# Designing a minibinder for a Bacteroidota peptide-binding protein

Our target is a peptide-binding protein from Bacteroidota, possibly a single domain of it.

Target sequence: MSLLEKYKALTDAATAAGITDLAVREQEGILYVDGTAADGATKDHLWETYNLIDPNFASADLVLNVNVAANAAVTHAKVITQSSNLNIRKGPGTDQPVVGKAAHGEIITLVNRSNGLWWLVRTADGEEGYCYAQYLEPQP

Starting minibinder: PLSLSEIRRLIALLANGNDKAILAFFRENADKFSEAQLEILGEEKRRYEIKPESEVGKAILAIHDAKYPEAEQQ

Folding the sequences together gives this model.
Amino acid sequence: MSLLEKYKALTDAATAAGITDLAVREQEGILYVDGTAADGATKDHLWETYNLIDPNFASADLVLNVNVAANAAVTHAKVITQSSNLNIRKGPGTDQPVVGKAAHGEIITLVNRSNGLWWLVRTADGEEGYCYAQYLEPQP
Amino acid sequence: PLSLSEIRRLIALLANGNDKAILAFFRENADKFSEAQLEILGEEKRRYEIKPESEVGKAILAIHDAKYPEAEQQ
């Protein structure tokens, strides 16, 4: 079964959700899915679909590079670690690579929180990813 | 994972705000939480506005940190 066949439900979901600049390519045994989601709920849904196809992202045969449009409606959260930085990961799981850090006490953008354990955030520097929700406090 | 009776007891303790009993529960059961039960624990912490700097709040974060070491420790 090809990667396109394996991940058909994911690429169909991206098309149905209206992902802009959607680009899908297969190279060296990895499927790359790039694009822009209109809101954070759409990005969370694509990661959820990915997790259903490949539980805990264990196969490492997909790279999902879908970011949320800068004009999407957002809220904010405070980083409530005791004193340390908080990991920001590419996707919602400990098996996903760390792509950035948020500082203790930092107010960061909360893009979406459909996932109960991993919330989608963006830093002031534009780093977008998933933080473990227990270290975030939603701000009014 | 925690049994049904254990999770029910935890929810009741958190609702009543019995800090001593909550801390005793965590000492006995800290390593038993499943992923779904950690999500429940997080929801209950927010429901009752348990401050992260409180003794109960610190105990909750320690349970999460043991499974999800996402806070860089110095």
């Amino acid at each position: 079964m090809s990667l396109l066949e394996k991940y058909k439900a994911l690429t169909d979901a991206a098309t149905a959700a209206g992902i802009t600049d959607l680009a899908v390519r297969e190279q060296e045994g990895i499927l790359y899915v790039d694009g822009t989601a209109a809101d954070g709920a759409t990005k969370d849904h694509l990661w959820e679909t990915y997790n259903l196809i490949d539980p805990n992202f264990a196969s490492a045969d997909l790279v999902l590079n879908v970011n949320v449009a800068a004009n999407a409606a957002v809220t904010h959260a405070k980083v409530i670690t005791q004193s340390s930085n908080l990991n920001i990961r590419k996707g919602p799981g400990t098996d996903q690579p760390v792509v950035g850090k948020a500082a203790h006490g930092e107010i960061i953008t909360l893009v979406n929180r459909s996932n109960g354990l991993w919330w989608l955030v963006r830093t002031a520097d534009g780093e977008e990813g998933y933080c473990y929700a227990q270290y975030l406090e939603p701000q009014p | 994972p925690l049994s049904l009776s254990e999770i029910r007891r935890l929810i009741a303790l958190l609702a009543n705000g019995n800090d001593k009993a909550i801390l005793a529960f965590f000492r006995e059961n800290a390593d038993k939480f499943s992923e779904a039960q950690l999500e429940i624990l997080g929801e209950e912490k927010r429901r009752y506005e348990i401050k992260p700097e409180s003794e109960v709040g610190k105990a909750i974060l320690a349970i999460h940190d043991a499974k999800y070491p996402e806070a860089e420790q110095q």

Every structure and binding effect here is computed, and none is measured.

## The binder's helices and C-terminal tail

We begin with N16R+I40L in the binder, and the predicted effect on binding is positive. Position 16 lies in helix 1 and position 40 in helix 3. Neither holds a steady contact with the target before or after, so the contacts don't explain the gain, and we can't say which change is responsible. This mutant becomes the incumbent, the best design so far and the one we build on.

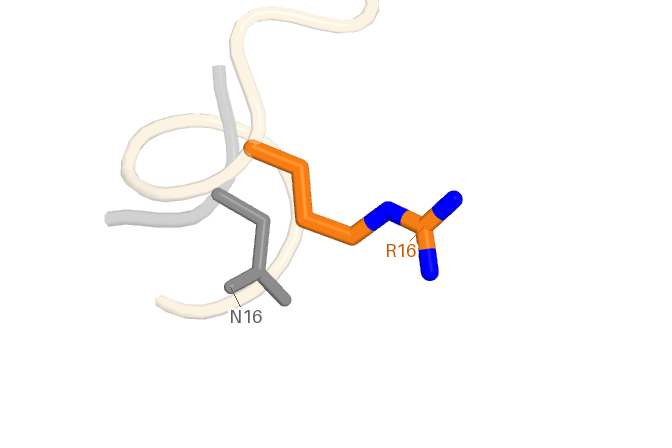
N16R, with no target residue near enough to draw; close-ups show the old side chain in gray, the new one in orange and target residues in blue. These views use one predicted model apiece and draw its polar contacts as dashes; the text goes by what most predictions agree on, which may be fewer bonds.

Computed for E70G: much weaker binding. In the binder's tail loop, E70 forms a salt bridge with target R89, packs against R89, W118 and Y132, and hydrogen-bonds backbone to backbone with N87. With glycine, the binder has no reliable placement on the target. Losing the charge and the packing while loosening the backbone probably releases an anchor. We keep E70.

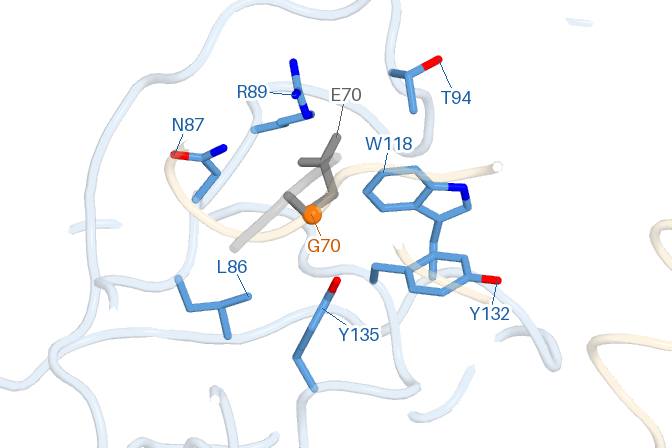
E70G beside target N87, R89, W118 and Y132.

The binder bearing L38Q is predicted to stick far worse than the incumbent. L38, in helix 3, only grazes target Y132, yet the mutant yields no trustworthy complex. So faint a contact hardly explains that. Perhaps the leucine supports the binder's own fold in a way polar glutamine can't. L38 stays.

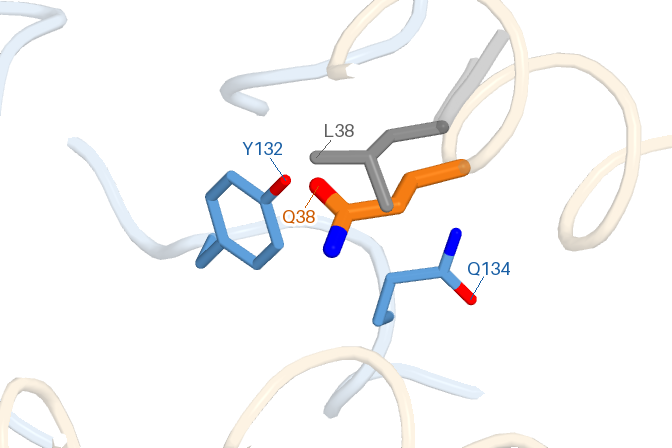
L38Q near target Y132 and Q134.

Once R46F+E70Q is in the sequence, we expect far lower affinity. Binder R46, in helix 3, lies against target W119 and hydrogen-bonds to the backbone of A133 and L136, despite the nearby positive charge of R113. A phenylalanine side chain can't donate those bonds, and glutamine at 70 has no charge to pair with R89. The binding mode becomes uncertain, and either change could be at fault. We take neither.

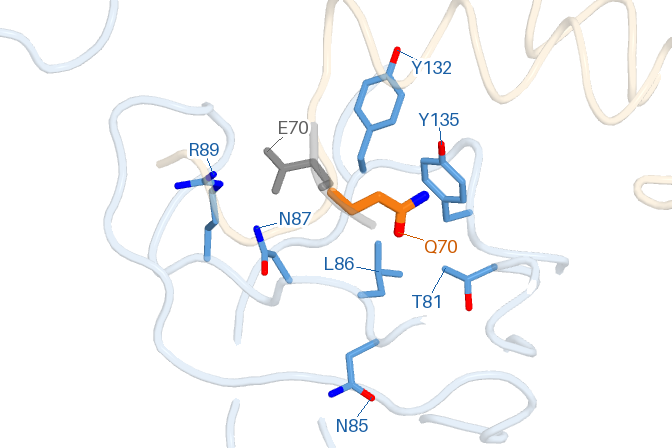
E70Q, with the mutant laid onto the earlier design's pose, near target N87, R89, Y132 and Y135.

For E70R, the predicted effect is strongly negative. Again there is no dependable pose. The change would put a positive charge where glutamate pairs with target R89, so repulsion is plausible. Together with the glycine result, this suggests that the site needs the acid itself, and we retain it.

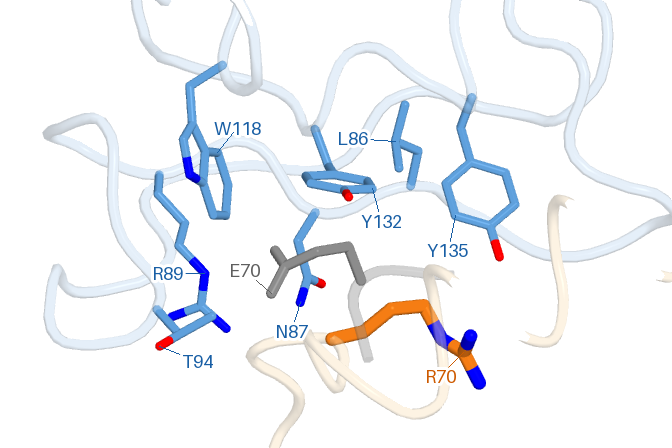
E70R, with the mutant overlaid on the earlier pose, near target R89, W118 and Y132.

## The surface around target Q134

With L61F, we compute tighter binding. In binder helix 4, L61 rests on target Q134 and Y135, and its backbone hydrogen-bonds to Y135. Phenylalanine gives up that bond but keeps the packing and reaches target I80, which binder P52 now leaves. Binder K45 and H64 also pick up interactions with Q134. The larger, flat ring probably covers this patch more fully. This is our new incumbent.

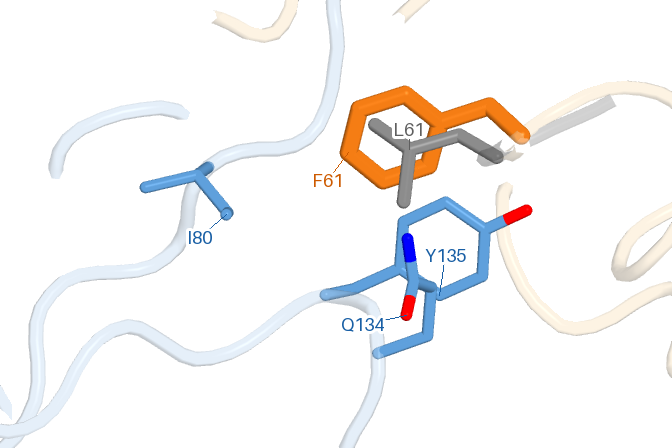
L61F against target I80, Q134 and Y135.

The G42T+K45R mutant is predicted to hold the target better than the incumbent. Both changes are in helix 3. Where G42 scarcely meets target Q134, threonine packs against it and forms a hydrogen bond. K45 simply leans on Q134, whereas arginine bonds to its backbone and makes a salt bridge with target E137.

Elsewhere, binder H64 loses its bond to Q134. In the tail, A71 takes over a backbone bond to target S84 from E72, which also loses its backbone bond to N85. The new polar contacts plausibly outweigh these losses, though we can't divide the credit. Both changes go forward.

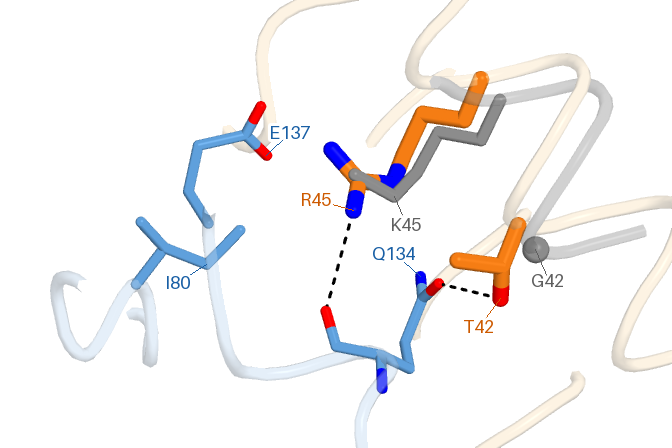
G42T+K45R near target I80, Q134 and E137.

## Helix 3, from target G116 to E137

With E39P+R46K in place, predicted affinity falls sharply. Binder E39 sits against target G116, and R46 now adds a salt bridge with E137 to its earlier contacts. The mutant can't be placed with any certainty. Proline may distort the helix and lysine may fail to replace arginine, but this mutant can't separate the two. We discard it.

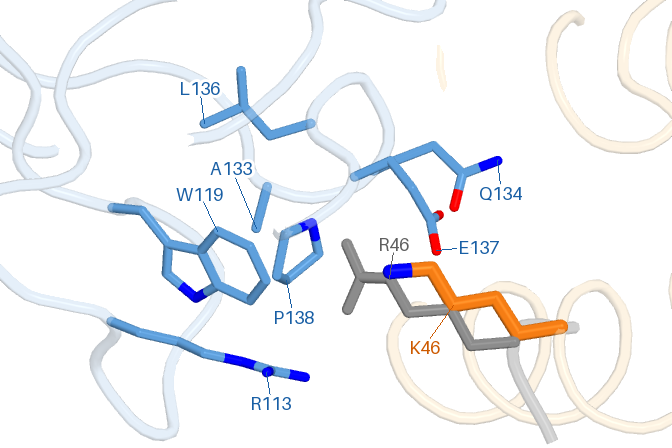
R46K from E39P+R46K, near target R113, W119, A133, L136 and E137.

The modelled effect of R46K alone is strongly negative. Lysine keeps the salt bridge with target E137 and the backbone bond to L136, but loses the bond to A133 and the packing on W119. Positive charge appears insufficient here. Arginine's flat guanidinium group can donate hydrogen bonds in several directions while lying against a ring, which is probably what this site rewards. R46 remains.

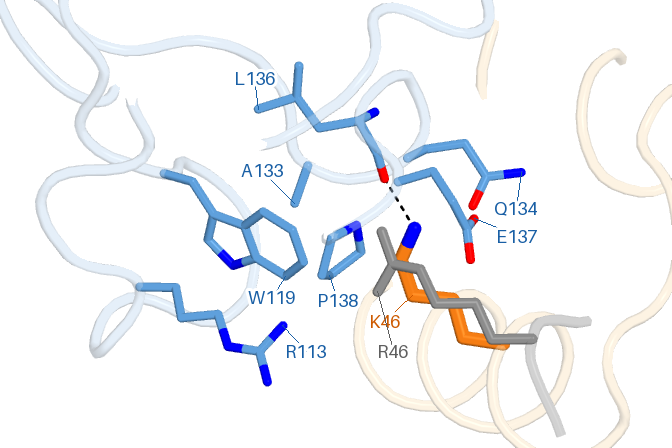
R46K alone, among target W119, A133, L136 and E137.

For E35R, the computation gives weaker binding. Glutamate and arginine both pack against target L117 from this position in helix 3, so the contacts don't account for the difference. The reversed charge may matter over a longer range. The incumbent stands.

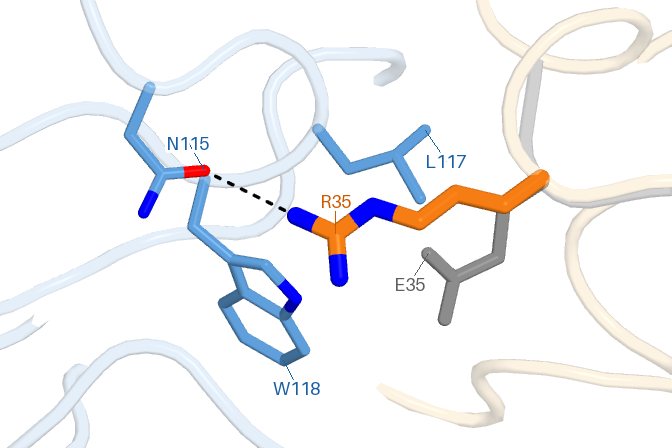
E35R beside target N115, L117 and W118.

A binder carrying R45E+E70K is expected to stick much worse than the incumbent. R45 pairs with target E137 and E70 with target R89, so each change would turn a salt bridge into a meeting of like charges. No convincing complex emerges. Repulsion is a reasonable reading, though we can't apportion it, and we drop both changes.

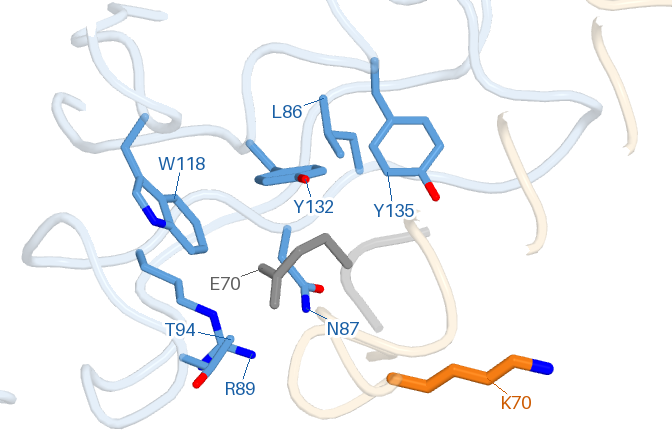
E70K, with the mutant superposed on the earlier pose, near target N87, R89, W118 and Y132.

Once we introduce E35D, predicted affinity is higher. Aspartate keeps the negative charge and the contact with target L117 on a shorter side chain. In the tail, binder E70 gains a further hydrogen bond to target N87. The shorter acid may let the binder seat differently, but the local contacts don't show how. This mutant takes over as incumbent.

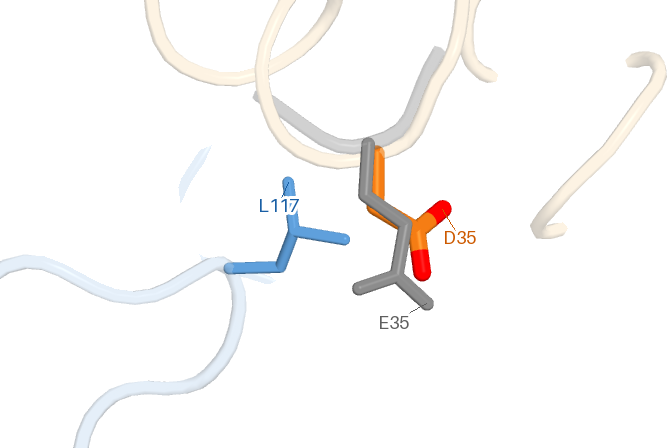
E35D next to target L117.

R45W has a negative predicted effect on binding. Tryptophan packs against target I80 and Q134, but sacrifices arginine's hydrogen bonds to Q134 and its salt bridge with E137. Binder H64 regains a bond to Q134, while R46 loses a contact with target P138. Bulk seems a poor exchange for those polar interactions, so we keep R45.

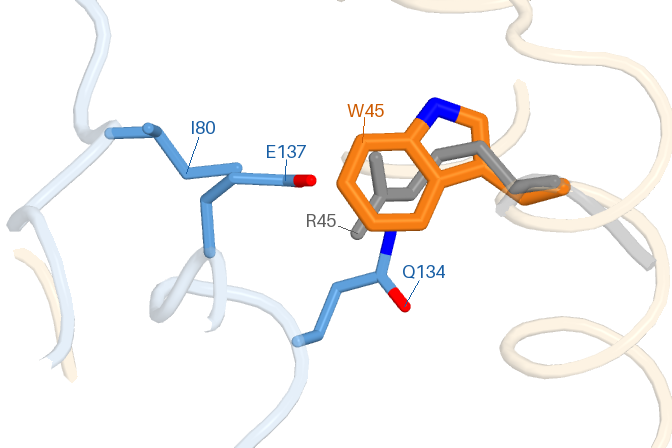
R45W near target I80, Q134 and E137.

Computed for D35V: weaker binding. Valine still touches target L117, but binder Y68 loses its contact with that leucine, and E70 loses its extra bond to N87. A hydrophobic neighbor evidently doesn't guarantee that a hydrophobic side chain helps. Since aspartate beats glutamate and valine, and glutamate beats arginine, we can infer a preference for a short acid. D35 stays.

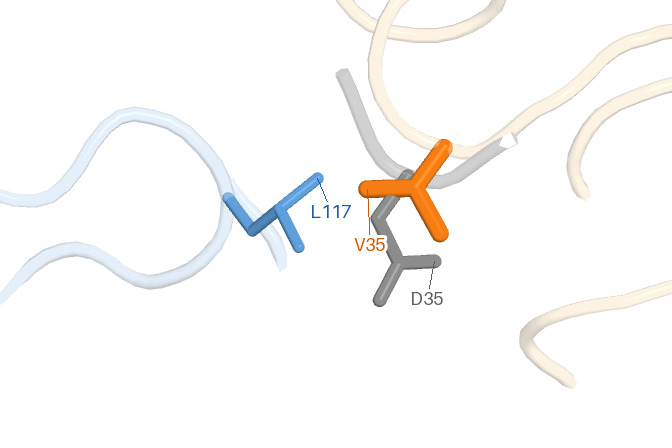
D35V next to target L117.

## Helix 4, the tail and their neighbors

The binder with F61Y+Y68R is modelled as sticking far worse than the incumbent. Y61 hydrogen-bonds to the backbone of target I80 and packs on Q82 and Y135, giving up phenylalanine's packing on I80 and Q134. In the tail, Y68 spreads across target T94, L117, W118 and Y132, and arginine retains only Y132. Binder E70 also loses its extra bond to N87. Lost packing at either site could be responsible, and we adopt neither change.

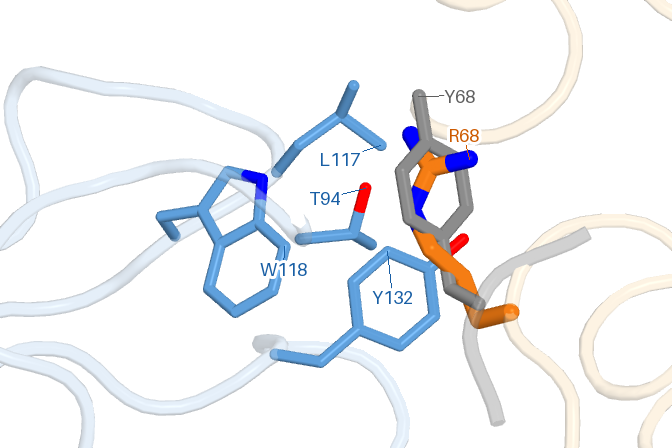
Y68R near target T94, L117, W118 and Y132.

With R46K+E72D, affinity is expected to be much lower. K46 merely brushes target W119, L136 and P138, without arginine's hydrogen bonds or salt bridge, and binder R45 loses its bonds to Q134. Position 72 has only a faint contact with target S84 and N85, whichever acid it holds. Because R46K does so badly alone, it is the likelier cause. We set this mutant aside.

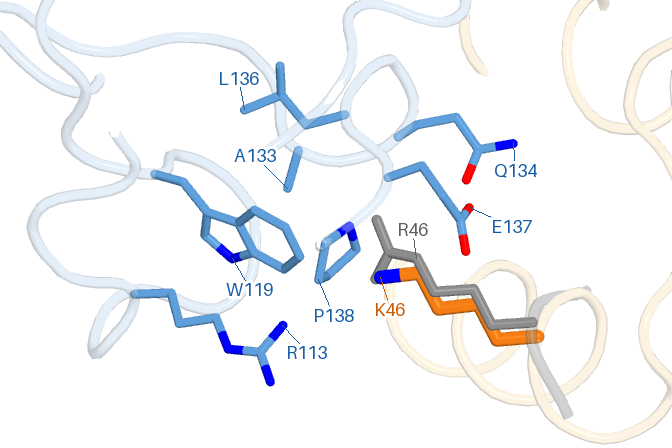
R46K from R46K+E72D, near target W119, A133, L136, E137 and P138.

The predicted effect of Y68A is negative. Alanine still meets target Y132 but no longer reaches T94, L117 or W118, and binder E70's extra bond to N87 disappears. Arginine at 68 loses the same contacts, suggesting that the broad aromatic ring is what spans this patch. We keep Y68.

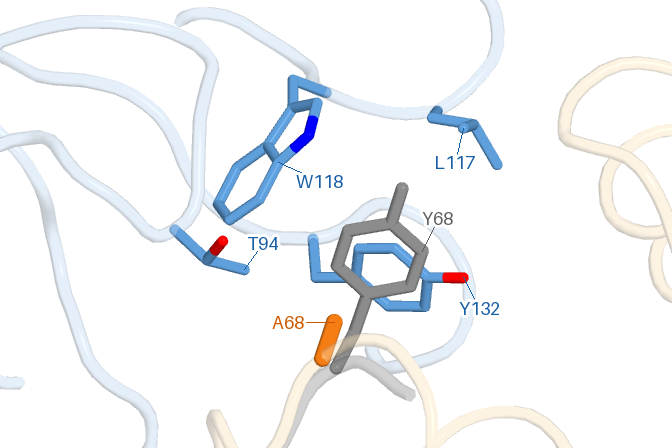
Y68A near target T94, L117, W118 and Y132.

For F61I+E72M, we compute far weaker binding. Branched isoleucine replaces the ring that covers target I80, Q134 and Y135, and methionine replaces a tail acid that hardly touches S84 and N85. The complex is too uncertain to read new contacts from. Losing the ring is a plausible cause, but neither change is tested alone. The incumbent holds.

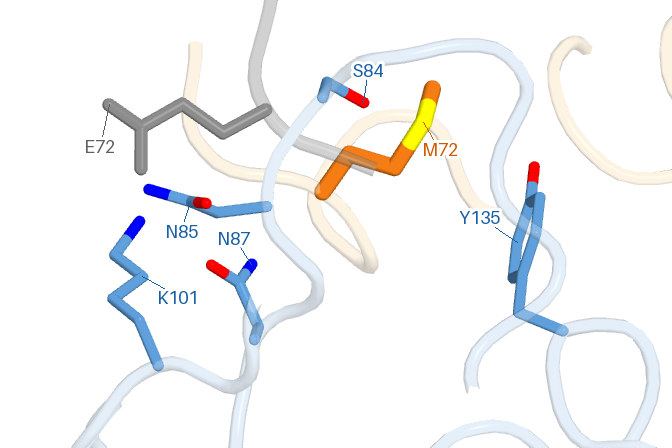
E72M, with the mutant laid over the earlier pose, near target S84, N85 and K101.

## What this target wants

Our best design carries N16R+E35D+I40L+G42T+K45R+L61F. Its predicted binding is far better than the starting design's, and its interface is modelled with confidence.

Final sequence: PLSLSEIRRLIALLARGNDKAILAFFRENADKFSDAQLELLTEERRRYEIKPESEVGKAIFAIHDAKYPEAEQQ

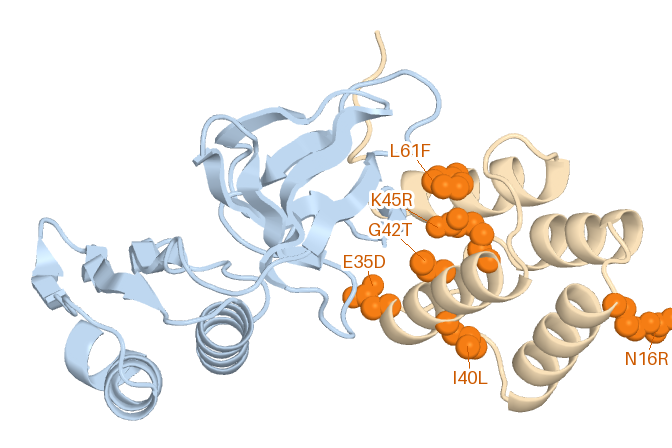
The final complex, with the target in pale blue, the binder in pale orange and side chains that differ from the start as orange spheres.

The predictions favor two charged anchors on the binder. One is glutamate at 70, paired with target R89 and bonded to N87. The other is arginine at 46, lying on target W119, bonded to the backbone of A133 and L136, and paired with E137.

Around target Q134, they favor arginine at 45, which also reaches E137, and threonine at 42, though threonine is tested only alongside that arginine. They prefer phenylalanine at 61 over the target's I80 and Y135, tyrosine at 68 across W118 and Y132, and a short acid at 35 beside L117. Binder H64 and D65 hydrogen-bond to target Y132 and Y135, respectively, but we never vary them.

The predictions argue against removing or reversing the charge at 70, replacing R46 even with lysine, trading R45's polar contacts for bulk, or trimming away the ring at 68. They also warn against glutamine at 38, where a leucine that scarcely touches the target still appears to matter.